# A nanobody against ribosomal protein L14E/L6E/L27E

The starting design was a 120-residue nanobody that sat against ribosomal protein L14E/L6E/L27E, mainly at the end of a helix and along the loop that followed. All structures and binding outcomes described here were computed, not measured.

Target sequence: MEITTGTIVKSLAGHDKEEVFFILREEGEYVYLVDGKYRTLDKPKKKNRKHVETVSCEAGSPGEKIREGQRVTDEEIARFIKCFKKQKK

Starting nanobody: QLQLQESGPGLVKPSETLSLTCTVSGGGSINSNYAVGWIRQPPGKGLEWIGHILGTGDTNYNPSLENRVTISVDTSKNQFSLKLSSVTAADTAVYYCARVSPYSGKVFHRGQGTLVTVSS

Modelled complex:
Amino acid sequence: MEITTGTIVKSLAGHDKEEVFFILREEGEYVYLVDGKYRTLDKPKKKNRKHVETVSCEAGSPGEKIREGQRVTDEEIARFIKCFKKQKK
Amino acid sequence: QLQLQESGPGLVKPSETLSLTCTVSGGGSINSNYAVGWIRQPPGKGLEWIGHILGTGDTNYNPSLENRVTISVDTSKNQFSLKLSSVTAADTAVYYCARVSPYSGKVFHRGQGTLVTVSS
Repeated sequence: MEITTGTIVKSLAGHDKEEVFFILREEGEYVYLVDGKYRTLDKPKKKNRKHVETVSCEAGSPGEKIREGQRVTDEEIARFIKCFKKQKK
Repeated sequence: QLQLQESGPGLVKPSETLSLTCTVSGGGSINSNYAVGWIRQPPGKGLEWIGHILGTGDTNYNPSLENRVTISVDTSKNQFSLKLSSVTAADTAVYYCARVSPYSGKVFHRGQGTLVTVSS
């Protein structure tokens, strides 16, 4: 699965290991991550793409909005991640 | 189908202000869920992002240009504009208006472009 804008990934390393995020944008070797709660749209976390792993390409309405360049809210992102975590495993 | 059309003078004198307007048709109003903005391509060079504006009025500009750039929107006319002050020959380029991602800057729709030459 690709590590691309609008997909859901998990962190593979660091203090946020196993935390789940949307990829908001890409910049070379780096990706910018949001979860709508601690890493909001205005304060994304920058990580090397080698330190994340795609966990779903099916990222729902928030992922579609990000991929299509439509406005999305932190509330939408946080709610989807919460529900996604409940369904995973 | 969203269409974007640039308009404005093709020739601007050095030190003056480059002013362009983009008219949006066919795809809904500018105050929808997307960002609109400007990119340019100087002769023989790649595309350079200038900046964009959200329907809320929030702007984001290329740091190398931000002290000379103003982007504004007129939702009643479904138009947005670029003003670039204090131009020099280095500002000669094909200018495109565009719909872009507010988060990545990815271009989803682009006008045909208009050449603006800065010359005495």

Residues are numbered sequentially along each chain, not by an antibody scheme. The nanobody's third binding loop, CDR3, supplied most of the interface. Its Tyr103 lay against target Leu24, Arg71 and Val72 and hydrogen-bonded to the Val72 backbone. Pro102 rested on target Gly69, Phe108 covered target Arg67, Glu68 and Gly69, and Arg99 hydrogen-bonded to the Glu68 backbone. In CDR1, Asn33 formed a backbone-to-backbone hydrogen bond with target Arg71.

Each step was made from, and compared with, the best design so far, called the reference.

## 1. Tyr34Gln, Arg99Tyr, Tyr103Ile

Together, Tyr34Gln, Arg99Tyr and Tyr103Ile made the nanobody far less likely to bind, by the model, and no reliable pose emerged. Tyr34 in CDR1 had only grazed target Gly69, whereas Arg99 and Tyr103 had both hydrogen-bonded to the target's backbone. Disturbing those bonds was a plausible cause, although the three substitutions could not be separated.

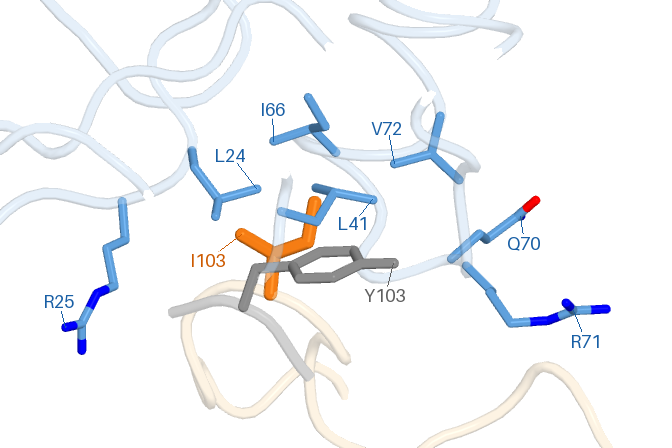
Tyr103Ile overlaid on the reference pose near target Leu24, Arg71 and Val72, with the old side chain gray, the new one orange and target residues blue. Dashes in these pictures mark polar contacts in a single prediction; a bond that most other predictions lack is treated as absent in the text.

## 2. Tyr103Arg, Ser104Tyr

The model rated the CDR3 pair Tyr103Arg and Ser104Tyr much less likely to bind and could not place it with confidence. A flexible, charged chain replaced the ring that had met the nonpolar target residues Leu24 and Val72, probably a poor match. Added bulk at position 104, where serine had brushed target Arg25, may also have mattered.

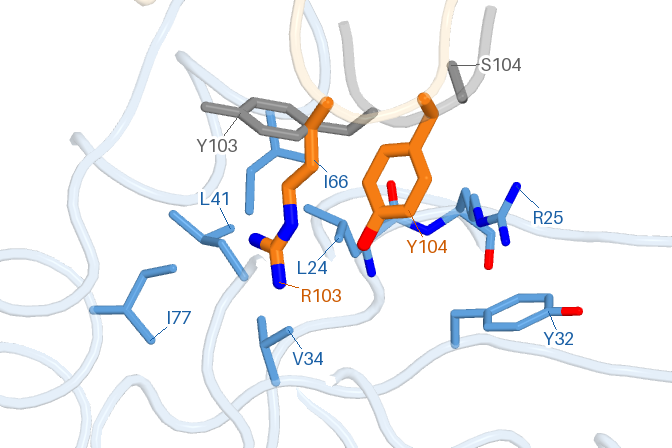
Tyr103Arg and Ser104Tyr on the reference pose, with target Leu24, Arg25 and Leu41.

## 3. Tyr103Gln, Ser104Met, Phe108Glu

With Tyr103Gln, Ser104Met and Phe108Glu, binding was predicted to be far less likely, and the pose was uncertain. Both aromatic contacts of CDR3 were removed, and Glu108 would have brought a negative charge close to target Glu68. The starting design remained the reference.

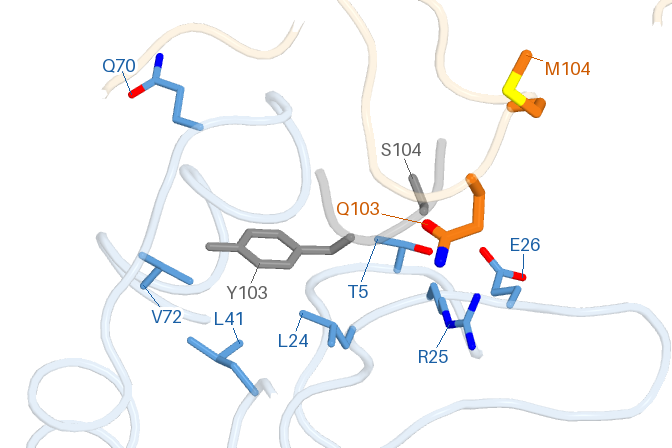
Tyr103Gln and Ser104Met on the reference pose, with target Leu24, Arg25 and Val72.

## 4. Leu54Tyr, Thr56Asp

Leu54Tyr and Thr56Asp, both in CDR2, made the design more likely to bind, by the model. Neither original residue had held a steady contact. Now Tyr54 lay against target Arg71, and Asp56 formed a salt bridge with it, as did the unchanged Asp58. Arginine's flat, positive end suits both aromatic rings and carboxylates, which probably explained the gain.

Elsewhere, Tyr34 met target Gln70, Tyr103 exchanged its contact with target Arg71 for one with Ile66, and Phe108 left target Arg67. Both substitutions were carried forward in the new reference.

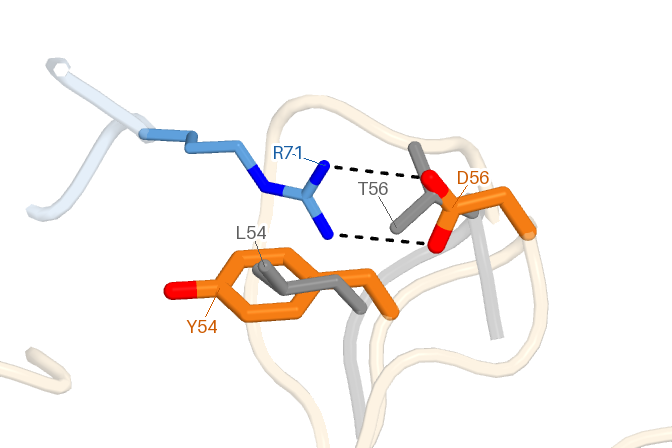
Leu54Tyr and Thr56Asp beside target Arg71, with the old binder laid onto the new pose.

## 5. Asp56Glu, Asp58Glu, Tyr103Phe

The conservative set Asp56Glu, Asp58Glu and Tyr103Phe was less likely to bind than the reference, according to the model. Glu58 kept the salt bridge to target Arg71, but Glu56 hardly touched that residue. Phe103 preserved the ring's packing against target Leu24, Ile66, Gly69, Gln70 and Val72, yet lost the tyrosine's hydrogen bonds to the Gln70 and Val72 backbones. Either the longer acid at 56 or the missing hydroxyl could have accounted for the decline.

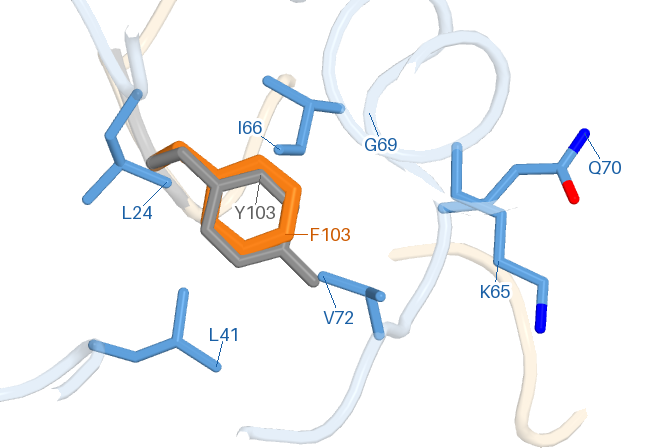
Tyr103Phe among target Leu24, Ile66, Gln70 and Val72.

## 6. Ser32Tyr, Ala35Ser, Tyr103Ile

Combining Ser32Tyr and Ala35Ser in CDR1 with Tyr103Ile left the nanobody far less likely to bind in the model, with no dependable pose. The Ser32 backbone had hydrogen-bonded to target Arg71, and Ala35 had only skimmed target Gly69. As in step 1, isoleucine kept position 103 nonpolar but offered neither ring nor hydroxyl, a possible common cause.

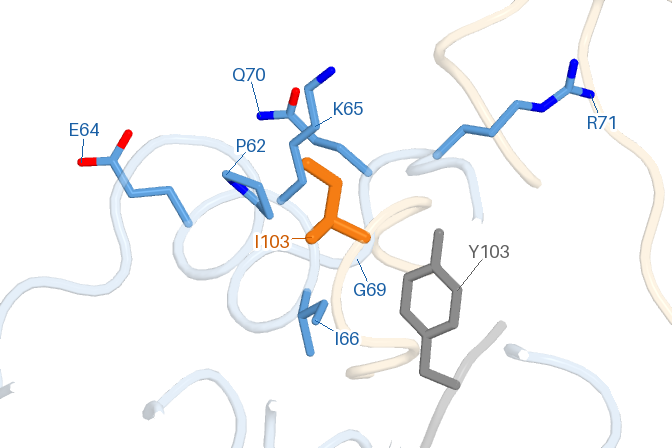
Tyr103Ile on the reference pose, with target Ile66, Gly69 and Gln70.

## 7. Asn33Asp, Phe108Leu

The variant carrying Asn33Asp and Phe108Leu was computed to be far less likely to bind. Asp33 kept the backbone bond to target Arg71, packed against it, and added salt bridges to both it and target Lys65. Leu108, however, made only glancing contact with target Glu68 and Gly69, and Tyr103 also lost Gly69. The lost packing appeared to outweigh the new charge pairs.

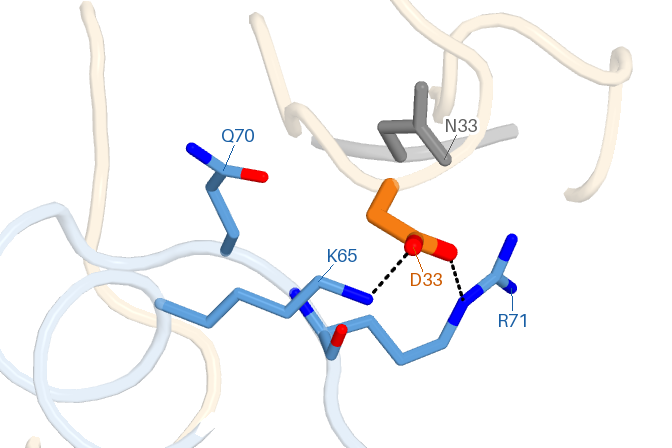
Asn33Asp with target Lys65, Gln70 and Arg71.

## 8. Tyr54Leu, Tyr103Arg, Phe108Tyr

By the model, Tyr54Leu, Tyr103Arg and Phe108Tyr made binding much less likely, and no convincing complex formed. The variant gave up the ring beside target Arg71 and again put a charge where Tyr103 had met nonpolar side chains. Any effect of the extra hydroxyl at 108 was hidden among these changes.

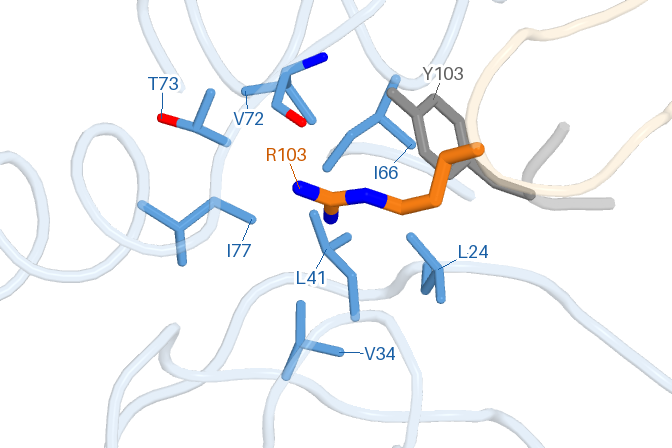
Tyr103Arg on the reference pose, with target Leu24, Leu41, Ile66 and Val72.

## 9. Asn33Asp, Tyr103Glu

Pairing Asn33Asp with Tyr103Glu gave a design predicted to be far less likely to bind, and its placement was unreliable. Asp33 had been compatible with a defined pose in step 7, so suspicion fell on Glu103. A carboxylate is costly to bury against residues such as target Leu24, Ile66 and Val72.

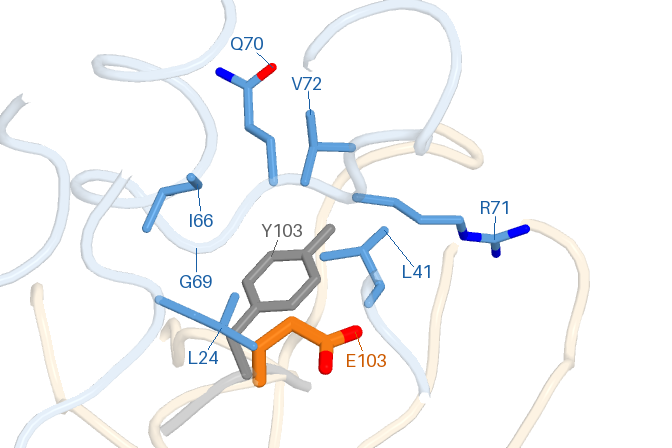
Tyr103Glu near target Leu24, Ile66 and Val72.

## 10. Arg99Asn, Pro102Asp

After Arg99Asn and Pro102Asp in CDR3, the model found binding far less likely and settled on no trustworthy pose. Asparagine may have been too short to reach the target Glu68 backbone as arginine had. Aspartate, meanwhile, replaced a proline that had rested on target Gly69 and perhaps stiffened the loop beside Tyr103.

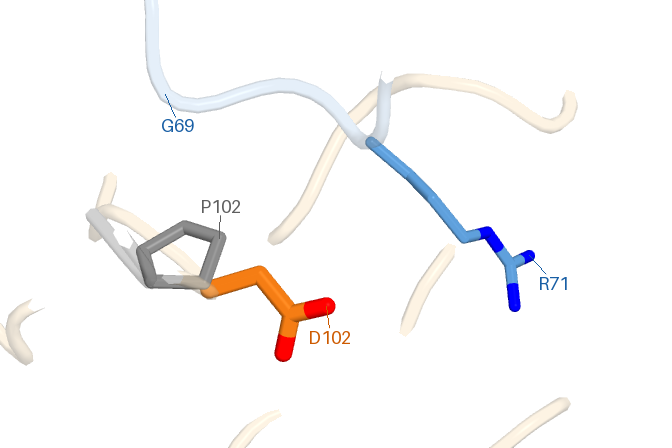
Pro102Asp with target Gly69 and Arg71.

## 11. Tyr54Ile, Pro102Gln

Tyr54Ile with Pro102Gln was less likely to bind, by the model. Ile54 lost the tyrosine's contact with target Arg71, and Gln102 merely brushed the target loop where proline had packed on Gly69. The salt bridges from Asp56 and Asp58 also vanished, as did the contact between Tyr34 and target Gln70. Packing at 54, 102 or both thus seemed to help hold the neighbouring charge pairs in place.

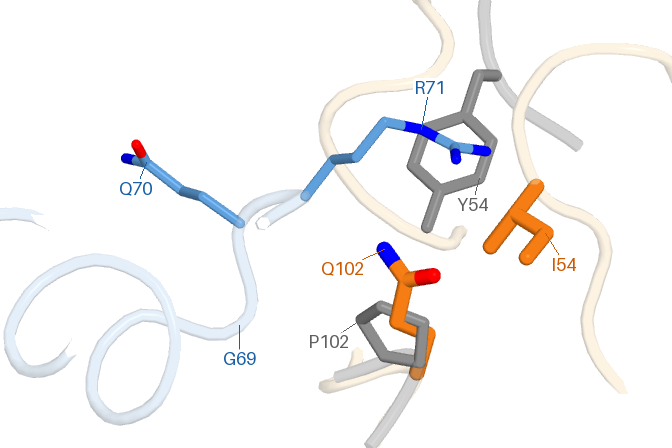
Tyr54Ile and Pro102Gln with target Gly69, Gln70 and Arg71.

## 12. Ser32Leu, Asn33Glu, Tyr103Val

Ser32Leu, Asn33Glu and Tyr103Val produced a variant modelled as far less likely to bind, without a credible pose. Ser32 and Asn33 had bonded to target Arg71 through backbone atoms, which their replacements still possessed. The likelier problem was Val103, too small to span the tyrosine's site and lacking its hydroxyl. The design from step 4 remained the reference.

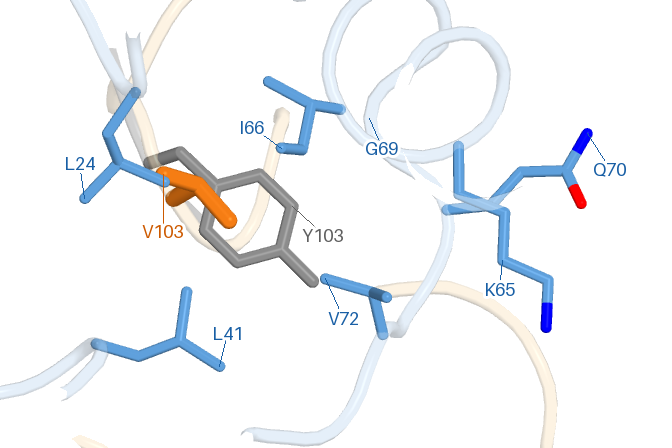
Tyr103Val on the reference pose, with target Leu24, Ile66 and Val72.

## 13. Gly28Tyr, Asn33Asp, Val36Trp

With Gly28Tyr, Asn33Asp and Val36Trp, all in CDR1, the model judged the nanobody more likely to bind. Asp33 retained the backbone bond to target Arg71 and added packing and a salt bridge there, although Ser32 lost its bond to Arg71 and Tyr103 its contact with target Gly69.

The new charge pair was the most visible explanation. Positions 28 and 36 made no steady target contact before or after, but indirect effects could not be excluded. All three substitutions entered the reference.

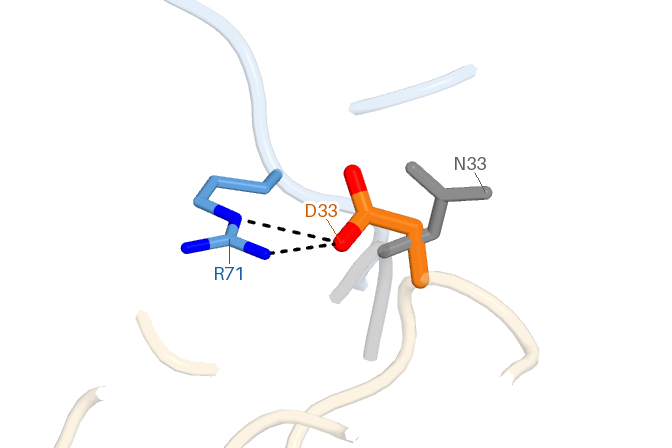
Asn33Asp beside target Arg71.

## 14. Asp33Glu, Tyr103Glu, Ser104Gly

Binding became far less likely, by the model, with Asp33Glu, Tyr103Glu and Ser104Gly, and the pose was unresolved. In the reference, Tyr103 had nestled among target Leu24, Leu41, Ile66, Gln70 and Val72, while its backbone bonded to target Arg25 and Ser104 packed on that same arginine. Glutamate probably suited this largely nonpolar site poorly, and glycine may have loosened the loop.

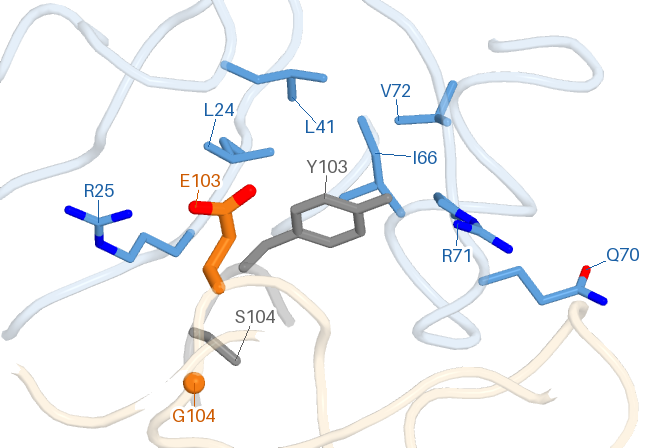
Tyr103Glu and Ser104Gly on the reference pose, with target Leu24, Arg25 and Val72.

## 15. Tyr54Leu, Asn60Asp

The CDR2 substitutions Tyr54Leu and Asn60Asp were predicted to make binding much less likely. Leu54 still lay against target Arg71, and position 60 had no steady contact with either side chain. The losses appeared elsewhere: Asp33 gave up its salt bridge, and Tyr103 lost target Ile66 and the Gln70 backbone bond while gaining contact with Arg71. This suggested a shifted interface, which the contacts at 54 and 60 did not themselves explain.

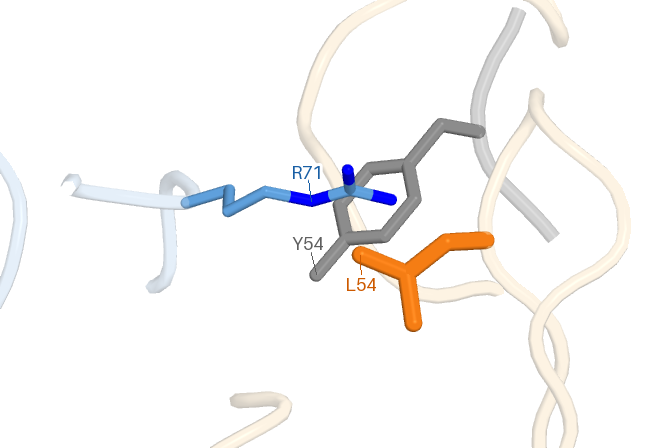
Tyr54Leu beside target Arg71.

## 16. Tyr54Asp, Pro102Asn, Tyr103Thr

A nanobody bearing Tyr54Asp, Pro102Asn and Tyr103Thr was far less likely to bind, according to the model, and could not be placed reliably. Small polar side chains replaced the rings that had met target Arg71, Gly69 and the patch around Leu24. Another acid near Arg71 apparently could not make up for that packing.

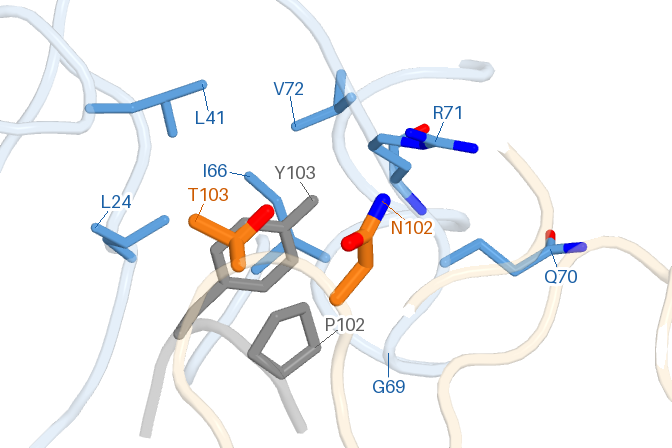
Pro102Asn and Tyr103Thr on the reference pose, with target Leu24, Gly69 and Val72.

## 17. Asp33Asn, Pro102Asn

Asp33Asn and Pro102Asn left the design far less likely to bind in the prediction. Asn33 still packed against and hydrogen-bonded to target Arg71 but, being neutral, formed no salt bridge. Asn102 lost the proline's contact with target Gly69. Tyr103 parted from target Ile66 and Gln70 and touched Arg71 instead, while Tyr34 gained a hydrogen bond to Gln70. The extra hydrogen bonds seemed a poor exchange for the charge pair and CDR3 packing.

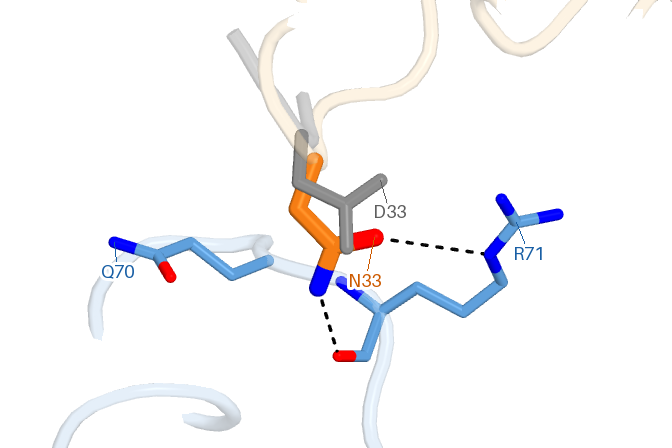
Asp33Asn with target Gln70 and Arg71.

## 18. Tyr54Arg, Tyr103Phe

For Tyr54Arg with Tyr103Phe, the model made binding far less likely and offered no secure pose. Phe103 had kept its place in step 5, on an earlier reference, so Arg54 probably contributed here. It would have set a positive charge against target Arg71, compounding the loss of the hydroxyl at 103.

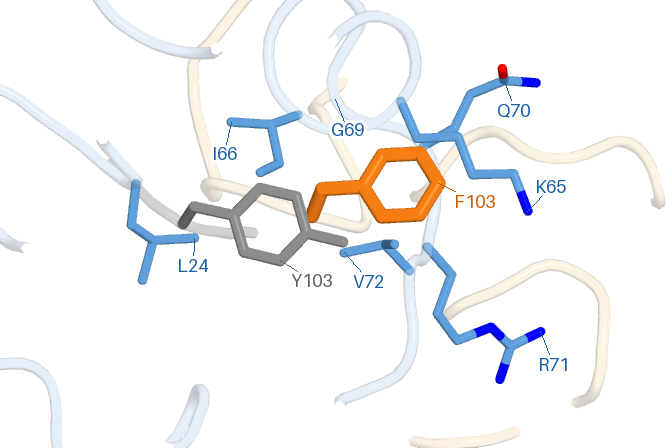
Tyr103Phe on the reference pose, with target Leu24, Ile66, Gln70 and Val72.

## 19. Asp56Glu, Phe108Met

The combination of Asp56Glu and Phe108Met was much less likely to bind, by the model, and its pose was doubtful. Glu56 had failed to keep the salt bridge to target Arg71 in step 5, and methionine lacked the flat face that Phe108 had laid over target Glu68 and Gly69. Either could have been responsible, and neither was kept.

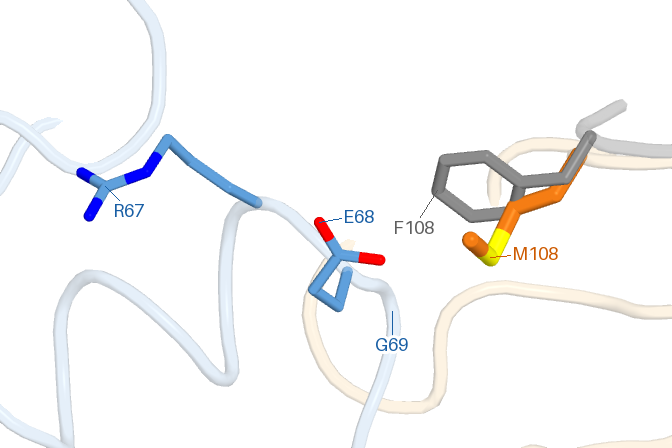
Phe108Met on the reference pose, with target Arg67, Glu68 and Gly69.

## The final design

The best design overall came from step 13 and carried Gly28Tyr, Asn33Asp, Val36Trp, Leu54Tyr and Thr56Asp. By the model, it was far more likely to bind than the start, and its interface was predicted with moderate confidence.

Final nanobody: QLQLQESGPGLVKPSETLSLTCTVSGGYSINSDYAWGWIRQPPGKGLEWIGHIYGDGDTNYNPSLENRVTISVDTSKNQFSLKLSSVTAADTAVYYCARVSPYSGKVFHRGQGTLVTVSS

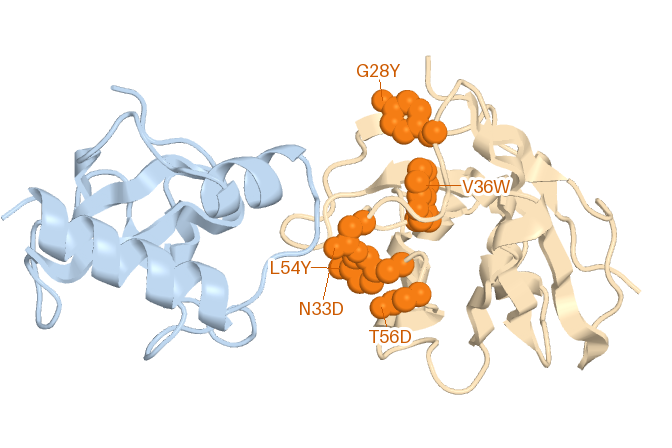
The final complex, with the target pale blue, the nanobody pale orange and the side chains that differ from the start as orange spheres.

## What the target wants from a binder

The predictions favored a binder that surrounded target Arg71 with acids at 33, 56 and 58 and a tyrosine at 54. The best design used aspartate for all three acids; glutamate kept the salt bridge at 58 but not at 56.

In CDR3, they favored tyrosine at 103, with its ring against target Leu24, Leu41, Ile66 and Val72 and its hydroxyl bonded to the Gln70 and Val72 backbones. Every variant that replaced it fared worse. Pro102 and Phe108 supplied close packing around target Gly69, and the long side chain of Arg99 reached the backbone of target Glu68.

The predictions argued against charged or smaller residues at 103, aliphatic or charged residues at 54, polar replacements for Pro102 and loss of the ring at 108. Because no substitution was tested alone, these preferences remained inferences from combined changes.